# Changing a minibinder against a MoaD/ThiS family protein

The target was a MoaD/ThiS family protein from Eubacteriales.

Target sequence: MALIRFLAPFNKITKVDSLQLDVKSIREMAGELVNIFGKEMDVILNKEGELSPGIVILVNRRNAHTLKGADTVLQEDSEVIIVPYIYGG

Starting binder sequence: MSEEEILDFPRDIAKEVRNDGFTTEDAIEILGEAFGGKSENKKEFEKYERILVEFIKEEIREAKANQ

Folding the sequences together gives this model.
Amino acid sequence: MALIRFLAPFNKITKVDSLQLDVKSIREMAGELVNIFGKEMDVILNKEGELSPGIVILVNRRNAHTLKGADTVLQEDSEVIIVPYIYGG
Amino acid sequence: MSEEEILDFPRDIAKEVRNDGFTTEDAIEILGEAFGGKSENKKEFEKYERILVEFIKEEIREAKANQ
Repeated sequence: MALIRFLAPFNKITKVDSLQLDVKSIREMAGELVNIFGKEMDVILNKEGELSPGIVILVNRRNAHTLKGADTVLQEDSEVIIVPYIYGG
Repeated sequence: MSEEEILDFPRDIAKEVRNDGFTTEDAIEILGEAFGGKSENKKEFEKYERILVEFIKEEIREAKANQ
């Protein structure tokens, strides 16, 4: 199962710091997080099903935008970190 | 988000360093991702980098002092 880590502000939605999920892609993970935690977690993908530009997903410490985005493959021992885009300034 | 709410993010990162979830180097890289990279918002990144490093030192110091 992949290990999903939630940092602020996402751990305020999930009420947990981590969760293991049996998912094979970021797209599948995004759907399952909405199923578990509700529409407040419907922030990972945009309306076209692509990885939202306002969020950062790290798969094994690599930014998913540099991989395959929402289609990035997750393996049994994958680590996923959900990171907010805080701001530019 | 208030400044105090924004500080929850580097504080969570520092706790993961204390719990061996991240190295300090990993923590700094993760912080950089939240700012779009270390150079895109350099002044703000460096401010929060210093805050993150201080939180990490505090977490490690408290872990040792309280054991």

All structures and binding outcomes here were predicted by computation, and none was measured.

## Step 1: Phe9→His and Tyr48→Met

The binder received Phe9→His and Tyr48→Met. Phe9, in its first helix, lay against target Leu7, Val83, Pro84 and Ile86, while Tyr48, in its third, had no lasting contact. The predicted outcome was a steep decline, and both changes were dropped.

No reliable bound structure emerged. Polar histidine probably suited that hydrophobic patch poorly, although Met48 could have contributed.

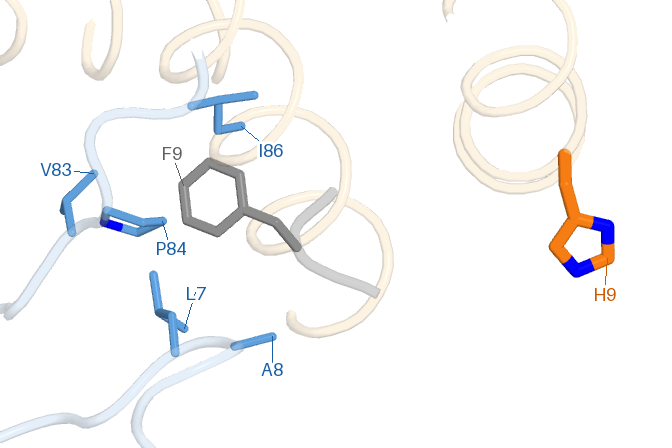
Phe9→His laid onto the earlier pose near target Leu7, Val83, Pro84 and Ile86, with the old side chain gray, the new one orange and target residues blue. Throughout, dashed lines are the polar contacts of just the one model drawn; the text follows the consensus of the predictions, so the two can differ.

## Step 2: Asp12→Ser and Ser39→Glu

Asp12, in the binder's first helix, hydrogen-bonded to target Asn11 and the backbone of Ala8; loop residue Ser39 made no regular contact. With Asp12→Ser and Ser39→Glu, the modelled interaction was reinforced, and this became the running best.

Ser12 kept the backbone bond and nestled against target Leu7 and Ala8, while binder Ile13 and Phe22 also reached Leu7. Glu39 stayed clear. A small, uncharged side chain may have allowed a closer fit.

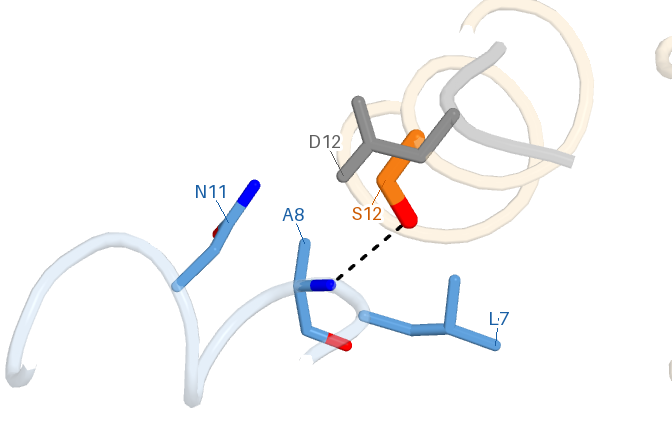
Asp12→Ser beside target Leu7, Ala8 and Asn11.

## Step 3: Ala34→Tyr and Asn41→Val

This variant carried Ala34→Tyr and Asn41→Val. Ala34, in the binder's second helix, shared a backbone-to-backbone hydrogen bond with target Ile86, and loop residue Asn41 touched target Tyr87. The computed verdict was a severely impaired binder, so neither change stayed.

Its placement on the target was uncertain. Backbone pairing requires close approach, which a bulky tyrosine may have obstructed, though Val41's share was unknown.

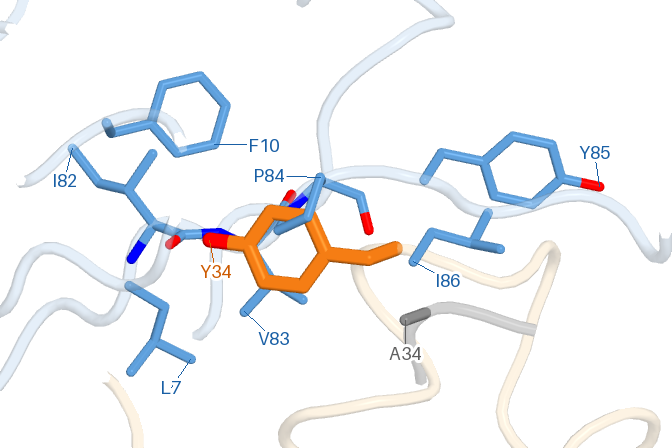
Ala34→Tyr laid onto the earlier pose near target Val83, Pro84, Tyr85 and Ile86.

## Step 4: Glu16→Met, Lys42→Glu and Glu54→Lys

Glu16, in the binder's first helix, formed a salt bridge with target Arg5 but sat near the like charge of target Asp17. Lys42 and Glu54, in the third helix, lacked stable contacts. Carrying Glu16→Met, Lys42→Glu and Glu54→Lys, the design was predicted to bind more strongly than the running best, and replaced it.

Met16 rested on target Leu7, and binder Asp20 took over the bridge to Arg5; Glu42 and Lys54 remained unengaged. Relieving repulsion while covering a leucine plausibly outweighed the contacts lost, including binder Gly21's backbone bond to target Arg61.

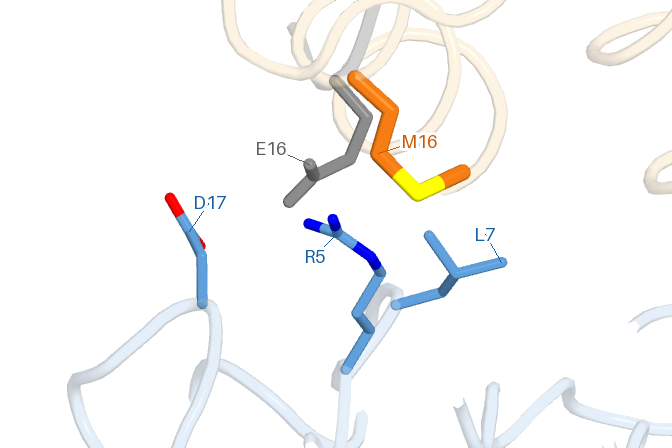
Glu16→Met with target Arg5, Leu7 and Asp17.

## Step 5: Asp8→Trp and Phe9→Tyr

In the binder's first helix, Asp8 formed a salt bridge with target Lys12, and Phe9 covered the hydrophobic patch around target Val83. Asp8→Trp and Phe9→Tyr rendered the binder far less potent in predicted binding, and were discarded.

Trp8 still touched Lys12 but could not pair with its charge. Tyr9 kept phenylalanine's partners while bringing a hydroxyl among nonpolar groups. Either could explain the loss.

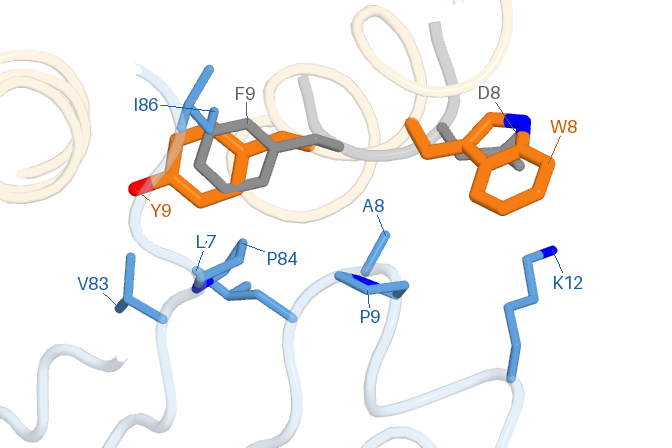
Asp8→Trp and Phe9→Tyr with target Leu7, Lys12, Val83, Pro84 and Ile86.

## Step 6: Asp20→Thr and Phe35→Leu

Binder loop residue Asp20 bridged to target Arg5, and Phe35, in the second helix, leaned on target Ile86. The short version for Asp20→Thr and Phe35→Leu was worse predicted binding, so the running best stood.

Thr20 only grazed Arg5, and binder Phe22 lost that residue too, although it gained target Glu79. Leu35 still met Ile86, making the missing salt bridge the likelier cause.

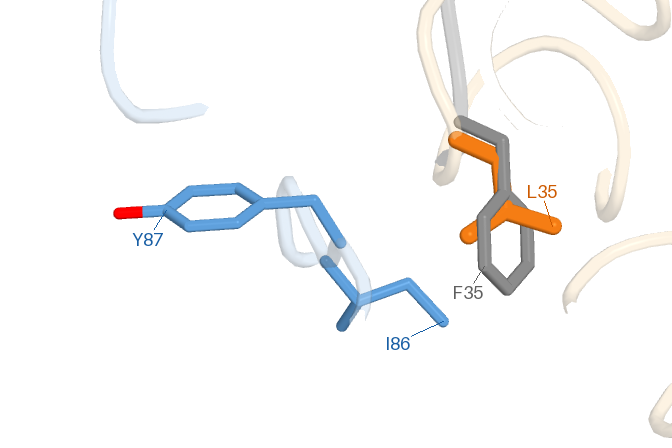
Phe35→Leu beside target Ile86 and Tyr87.

## Step 7: Phe22→Leu, Ala34→Val and Phe35→His

The binder was given Phe22→Leu, Ala34→Val and Phe35→His. Phe22, in a loop, lay against target Arg5, Arg61 and Ile81. Ala34 and Phe35 both touched target Ile86, with Ala34 also bonding to its backbone. The computed outcome was a large decline, and nothing was kept.

No dependable pose was found. Removing an aromatic ring, crowding the backbone pairing and putting a polar group beside isoleucine were all plausible, inseparable causes.

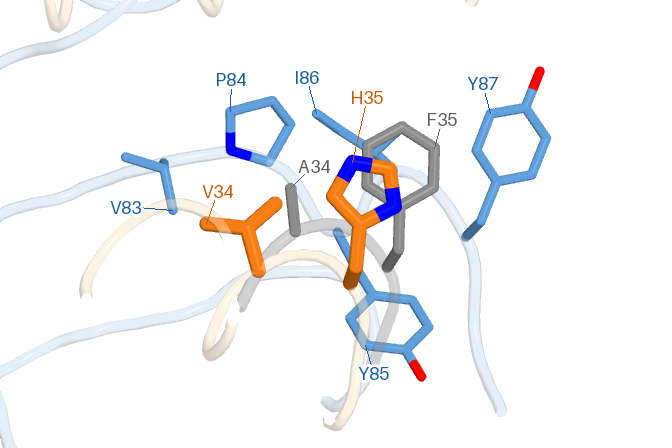
Ala34→Val and Phe35→His near target Pro84, Tyr85, Ile86 and Tyr87.

## Step 8: Met16→Leu and Phe55→Asn

Binder Met16 rested on target Leu7, whereas Phe55, in the third helix, had no consistent target partner. Owing to Met16→Leu and Phe55→Asn, the predicted interaction was strengthened, and both were carried forward.

Leu16 kept the Leu7 contact, Asn55 made none, and binder Met1 gained target Ile86. Leucine is less flexible than methionine and may have been easier to fix in place, but the contacts offered little explanation.

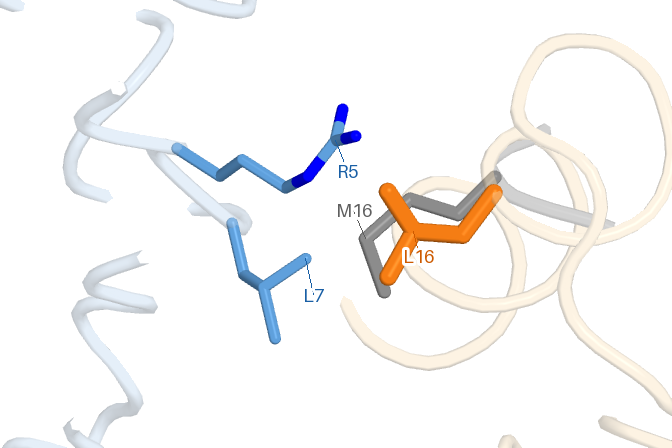
Met16→Leu with target Arg5 and Leu7.

## Step 9: Ile13→Gln, Glu33→Arg and Tyr48→His

This variant combined Ile13→Gln, Glu33→Arg and Tyr48→His, one in each binder helix. Ile13 touched target Leu7, Glu33 lay on target Leu58 and hydrogen-bonded to Asn63, and Tyr48 by now reached target Ile86. The predicted verdict was a badly impaired binder, which was set aside.

The complex could not be modelled convincingly. Arg33 may have been repelled by target Arg61, while Gln13 and His48 made hydrophobic contacts more polar.

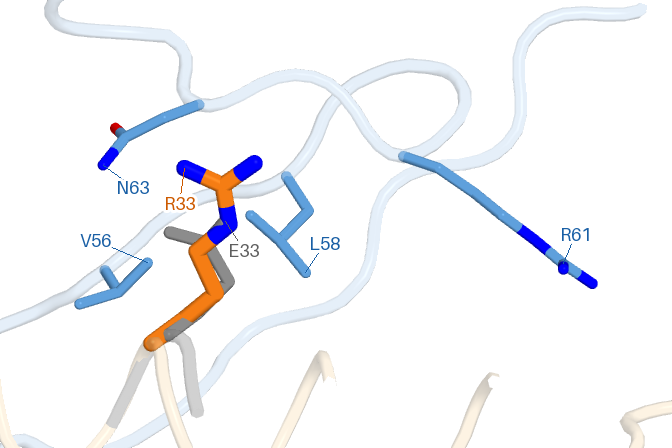
Glu33→Arg near target Val56, Leu58, Arg61 and Asn63.

## Step 10: Phe22→Gln and Asn41→His

In the binder's loops, Phe22 lay against target Arg5, Arg61 and Ile81, while Asn41 touched target Tyr87 and hydrogen-bonded to the Gly88 backbone. Carrying Phe22→Gln and Asn41→His, the design was expected to bind much more weakly than the running best, and went no further.

Gln22 hydrogen-bonded to target Arg61 and Glu79, and His41 retained only Tyr87. Exposed hydrogen bonds compete with water, so they probably could not replace a ring covering isoleucine and arginine side chains.

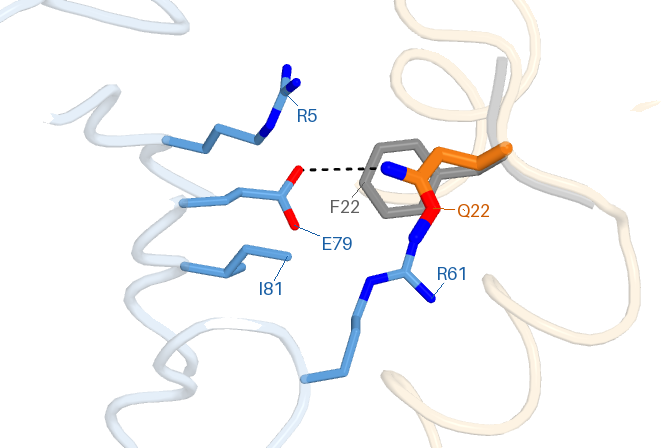
Phe22→Gln with target Arg5, Arg61, Glu79 and Ile81.

## Step 11: Pro10→Leu and Phe35→Met

Pro10, in the binder's first helix, had no lasting target contact, and Phe35 leaned on target Ile86. Pro10→Leu and Phe35→Met rendered the binder more potent in predicted binding, giving a new running best.

Met35 reached both Ile86 and Tyr87, while Leu10 stayed clear. Binder Met1, Ile6 and Ile30 gained target Pro84, Ile86 and Val83, respectively, although Ile13 slipped from Leu7 and Ile30 from Leu58. Flexible methionine may have fitted better, or removing proline may have steadied the helix.

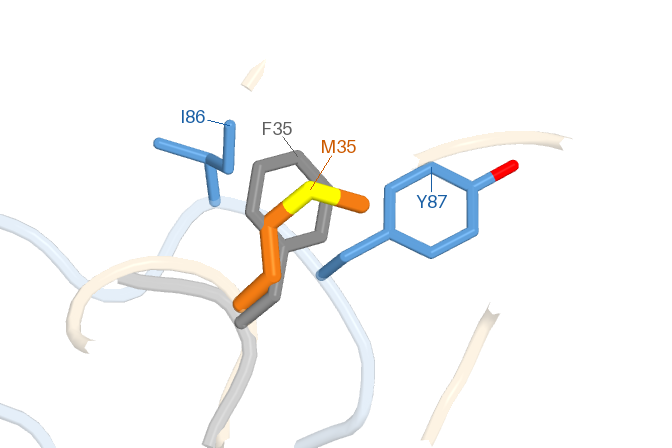
Phe35→Met beside target Ile86 and Tyr87.

## Step 12: Ile30→Val and Met35→Gln

In the binder's second helix, Ile30 touched target Val83, and Met35 touched Ile86 and Tyr87. In short, Ile30→Val and Met35→Gln gave far worse predicted binding and were rejected.

Both new residues kept those partners, and Gln35 added a hydrogen bond to Tyr87. However, binder Ala34 lost its packing against target Ile86, and Phe22 shifted from Arg5 to Glu79. Less hydrophobic coverage may have cost more than the new bond supplied.

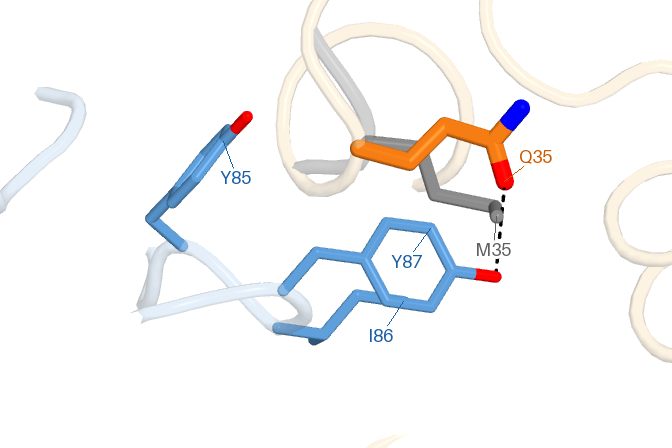
Met35→Gln with target Tyr85, Ile86 and Tyr87.

## Step 13: Glu29→Asn and Asn41→His

The binder received Glu29→Asn, at a second-helix position without regular target contact, and Asn41→His, where asparagine touched target Tyr87. The predicted outcome was essentially no change, so the running best remained.

His41 preserved the Tyr87 contact, and Asn29 made none. This tolerance of histidine pointed to Phe22→Gln as the main problem in step 10, although the background had since changed.

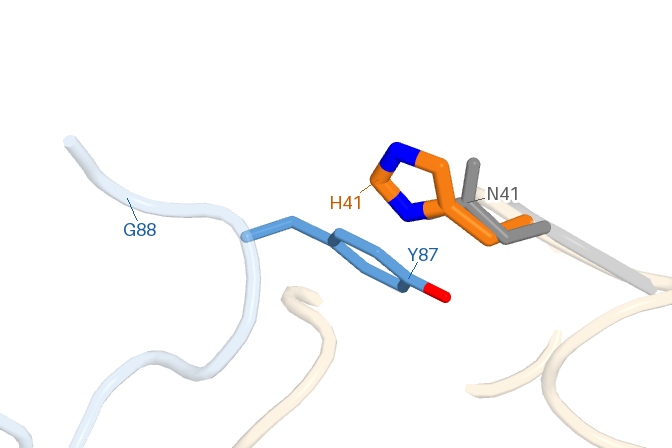
Asn41→His beside target Tyr87 and Gly88.

## Step 14: Glu29→Asn, Lys38→Pro and Asn41→His

Here Lys38→Pro, in a binder loop, joined Glu29→Asn and Asn41→His. Of the old residues, only Asn41 consistently touched the target, at Tyr87. The modelled interaction was largely undisturbed, and the changes were not adopted.

His41 again met Tyr87, Asn29 and Pro38 stayed unengaged, and binder Ala34 lost its packing against target Ile86. The loop apparently accommodated proline without benefit.

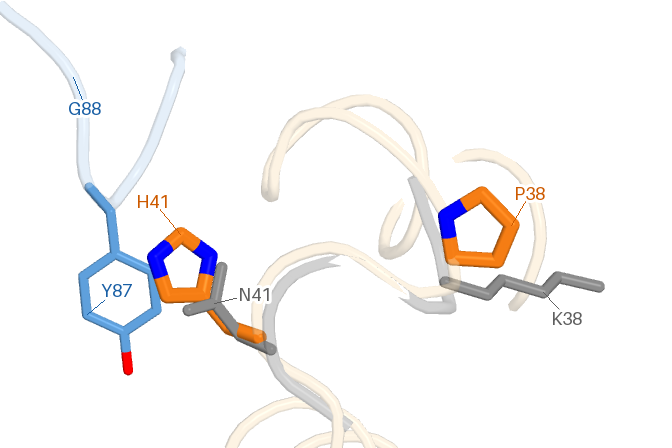
Lys38→Pro and Asn41→His with target Tyr87 and Gly88.

## Step 15: Asn41→His, Glu46→Ala and Glu49→Ser

This variant held Asn41→His, Glu46→Ala and Glu49→Ser. Binder Asn41 touched target Tyr87, while both third-helix glutamates lacked stable contacts. The computed verdict was a roughly equivalent binder, leaving the running best in place.

His41 kept Tyr87, Ala46 and Ser49 found no partners, and binder Ala34 again lost its Ile86 packing. The two charges seemed to matter little.

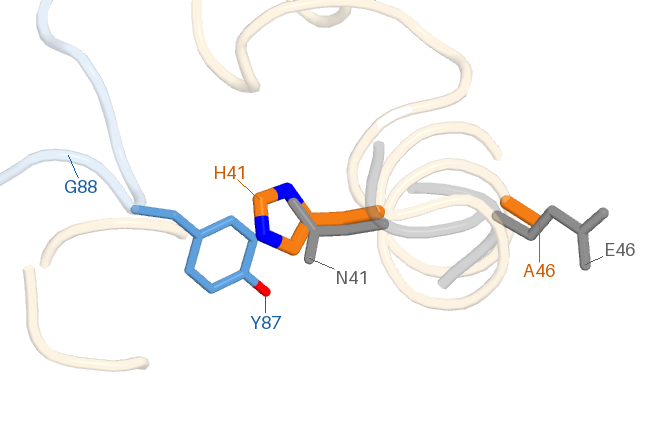
Asn41→His and Glu46→Ala with target Tyr87 and Gly88.

## Step 16: Glu29→Asn, Glu42→Pro and Lys64→Leu

Binder Glu29, in the second helix, and Glu42 and Lys64, in the third, had no persistent target contacts. Carrying Glu29→Asn, Glu42→Pro and Lys64→Leu, the design was predicted to be a stronger binder than the running best, and succeeded it.

None of the new residues engaged the target, and binder Asn41 left target Tyr87, so the contacts did not explain the gain. Proline near the start of the third helix may have helped organize the fold.

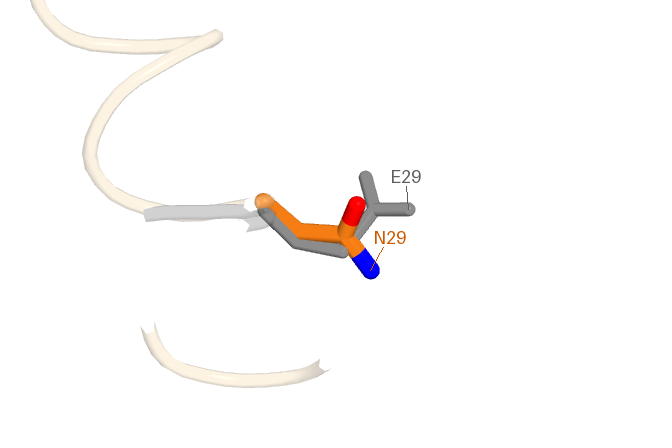
Glu29→Asn, with no target residue close enough to be drawn.

## Step 17: Ile13→Gln, Asp26→Glu and Glu33→Asp

Binder Ile13 only brushed target Leu7. In the second helix, Asp26 bridged to target Arg61, while Glu33 lay on Leu58 and hydrogen-bonded to Asn63. Ile13→Gln, Asp26→Glu and Glu33→Asp rendered the binder much less potent in computed binding, and were abandoned.

Gln13 still brushed Leu7, and Glu26 kept the bridge. Asp33 lost the hydrogen bond and merely skimmed target Val56, Leu58 and Tyr85, though binder Ile30 regained Leu58. Aspartate's shorter reach was a likely cause, but Gln13, also present in step 9, could not be excluded.

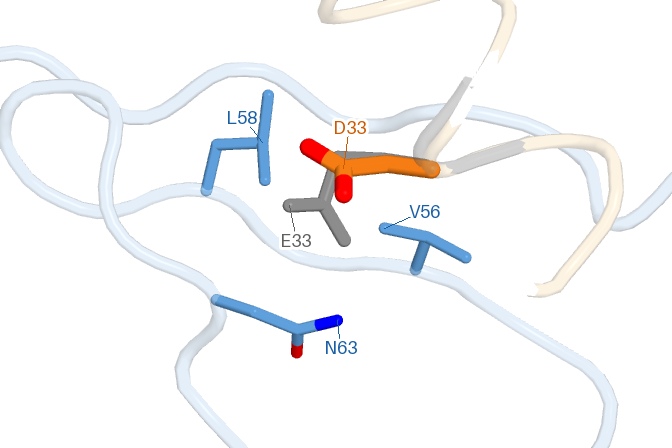
Glu33→Asp with target Val56, Leu58 and Asn63.

## Step 18: Phe9→Met and Met35→Tyr

Binder Phe9 covered target Leu7, Val83, Pro84 and Ile86, and Met35 also touched Ile86. The short version for Phe9→Met and Met35→Tyr was poorer predicted binding, so neither was retained.

Met9 held only Pro84 and Ile86, while Tyr35 stayed on Ile86. Binder Ser12 lost its packing against target Ala8, although Ile13 regained Leu7. Methionine probably lacked the breadth to replace the ring.

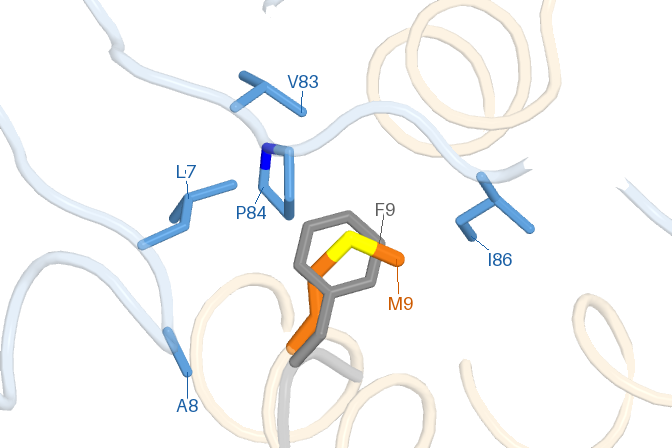
Phe9→Met with target Leu7, Ala8, Val83, Pro84 and Ile86.

## The overall best design

The design from step 16, which accumulated the changes of steps 2, 4, 8 and 11, was best overall. It was predicted to bind far better than the starting binder, with a confidently modelled interface.

Final binder sequence: MSEEEILDFLRSIAKLVRNDGFTTEDAINILGEAMGGKEENPKEFEKYERILVKNIKEEIREALANQ

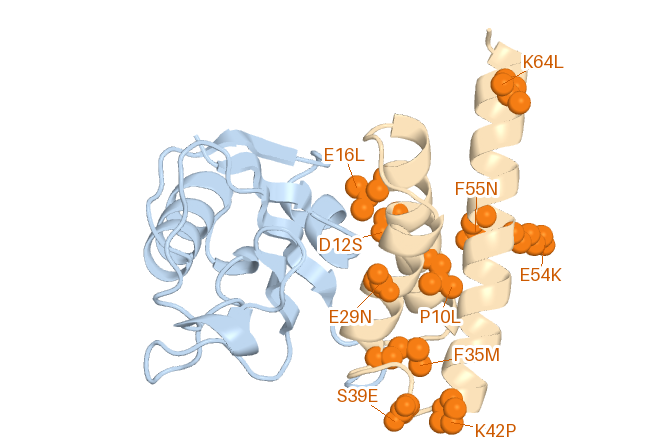
The whole final complex, with the target pale blue, the binder pale orange and side chains that differ from the start as orange spheres.

## What this target wants from a binder

The predictions favored hydrophobic coverage of target Leu7, Val83, Pro84 and Ile86. Binder Phe9 spanned that patch, supported by Leu16 on Leu7, Ile30 on Val83, and Met1, Ile6, Met35 and Tyr48 on Ile86. Small residues suited the close approaches: Ser12 bonded to the target's Ala8 backbone, and Ala34 paired its backbone with Ile86.

Around this core, the favored designs kept aromatic Phe22 against target Arg5, Arg61 and Ile81. Binder Asp8, Asp20 and Asp26 paired with target Lys12, Arg5 and Arg61, respectively, and Glu33 had the length to reach Leu58 and Asn63.

Because changes came in groups, the cautions were inferences. The predictions argued against replacing binder Phe9 or Phe22, enlarging Ala34, shortening Glu33 or reversing its charge, removing the salt bridges, placing an acid at position 16, and trading hydrophobic packing at 35 for a hydrogen bond.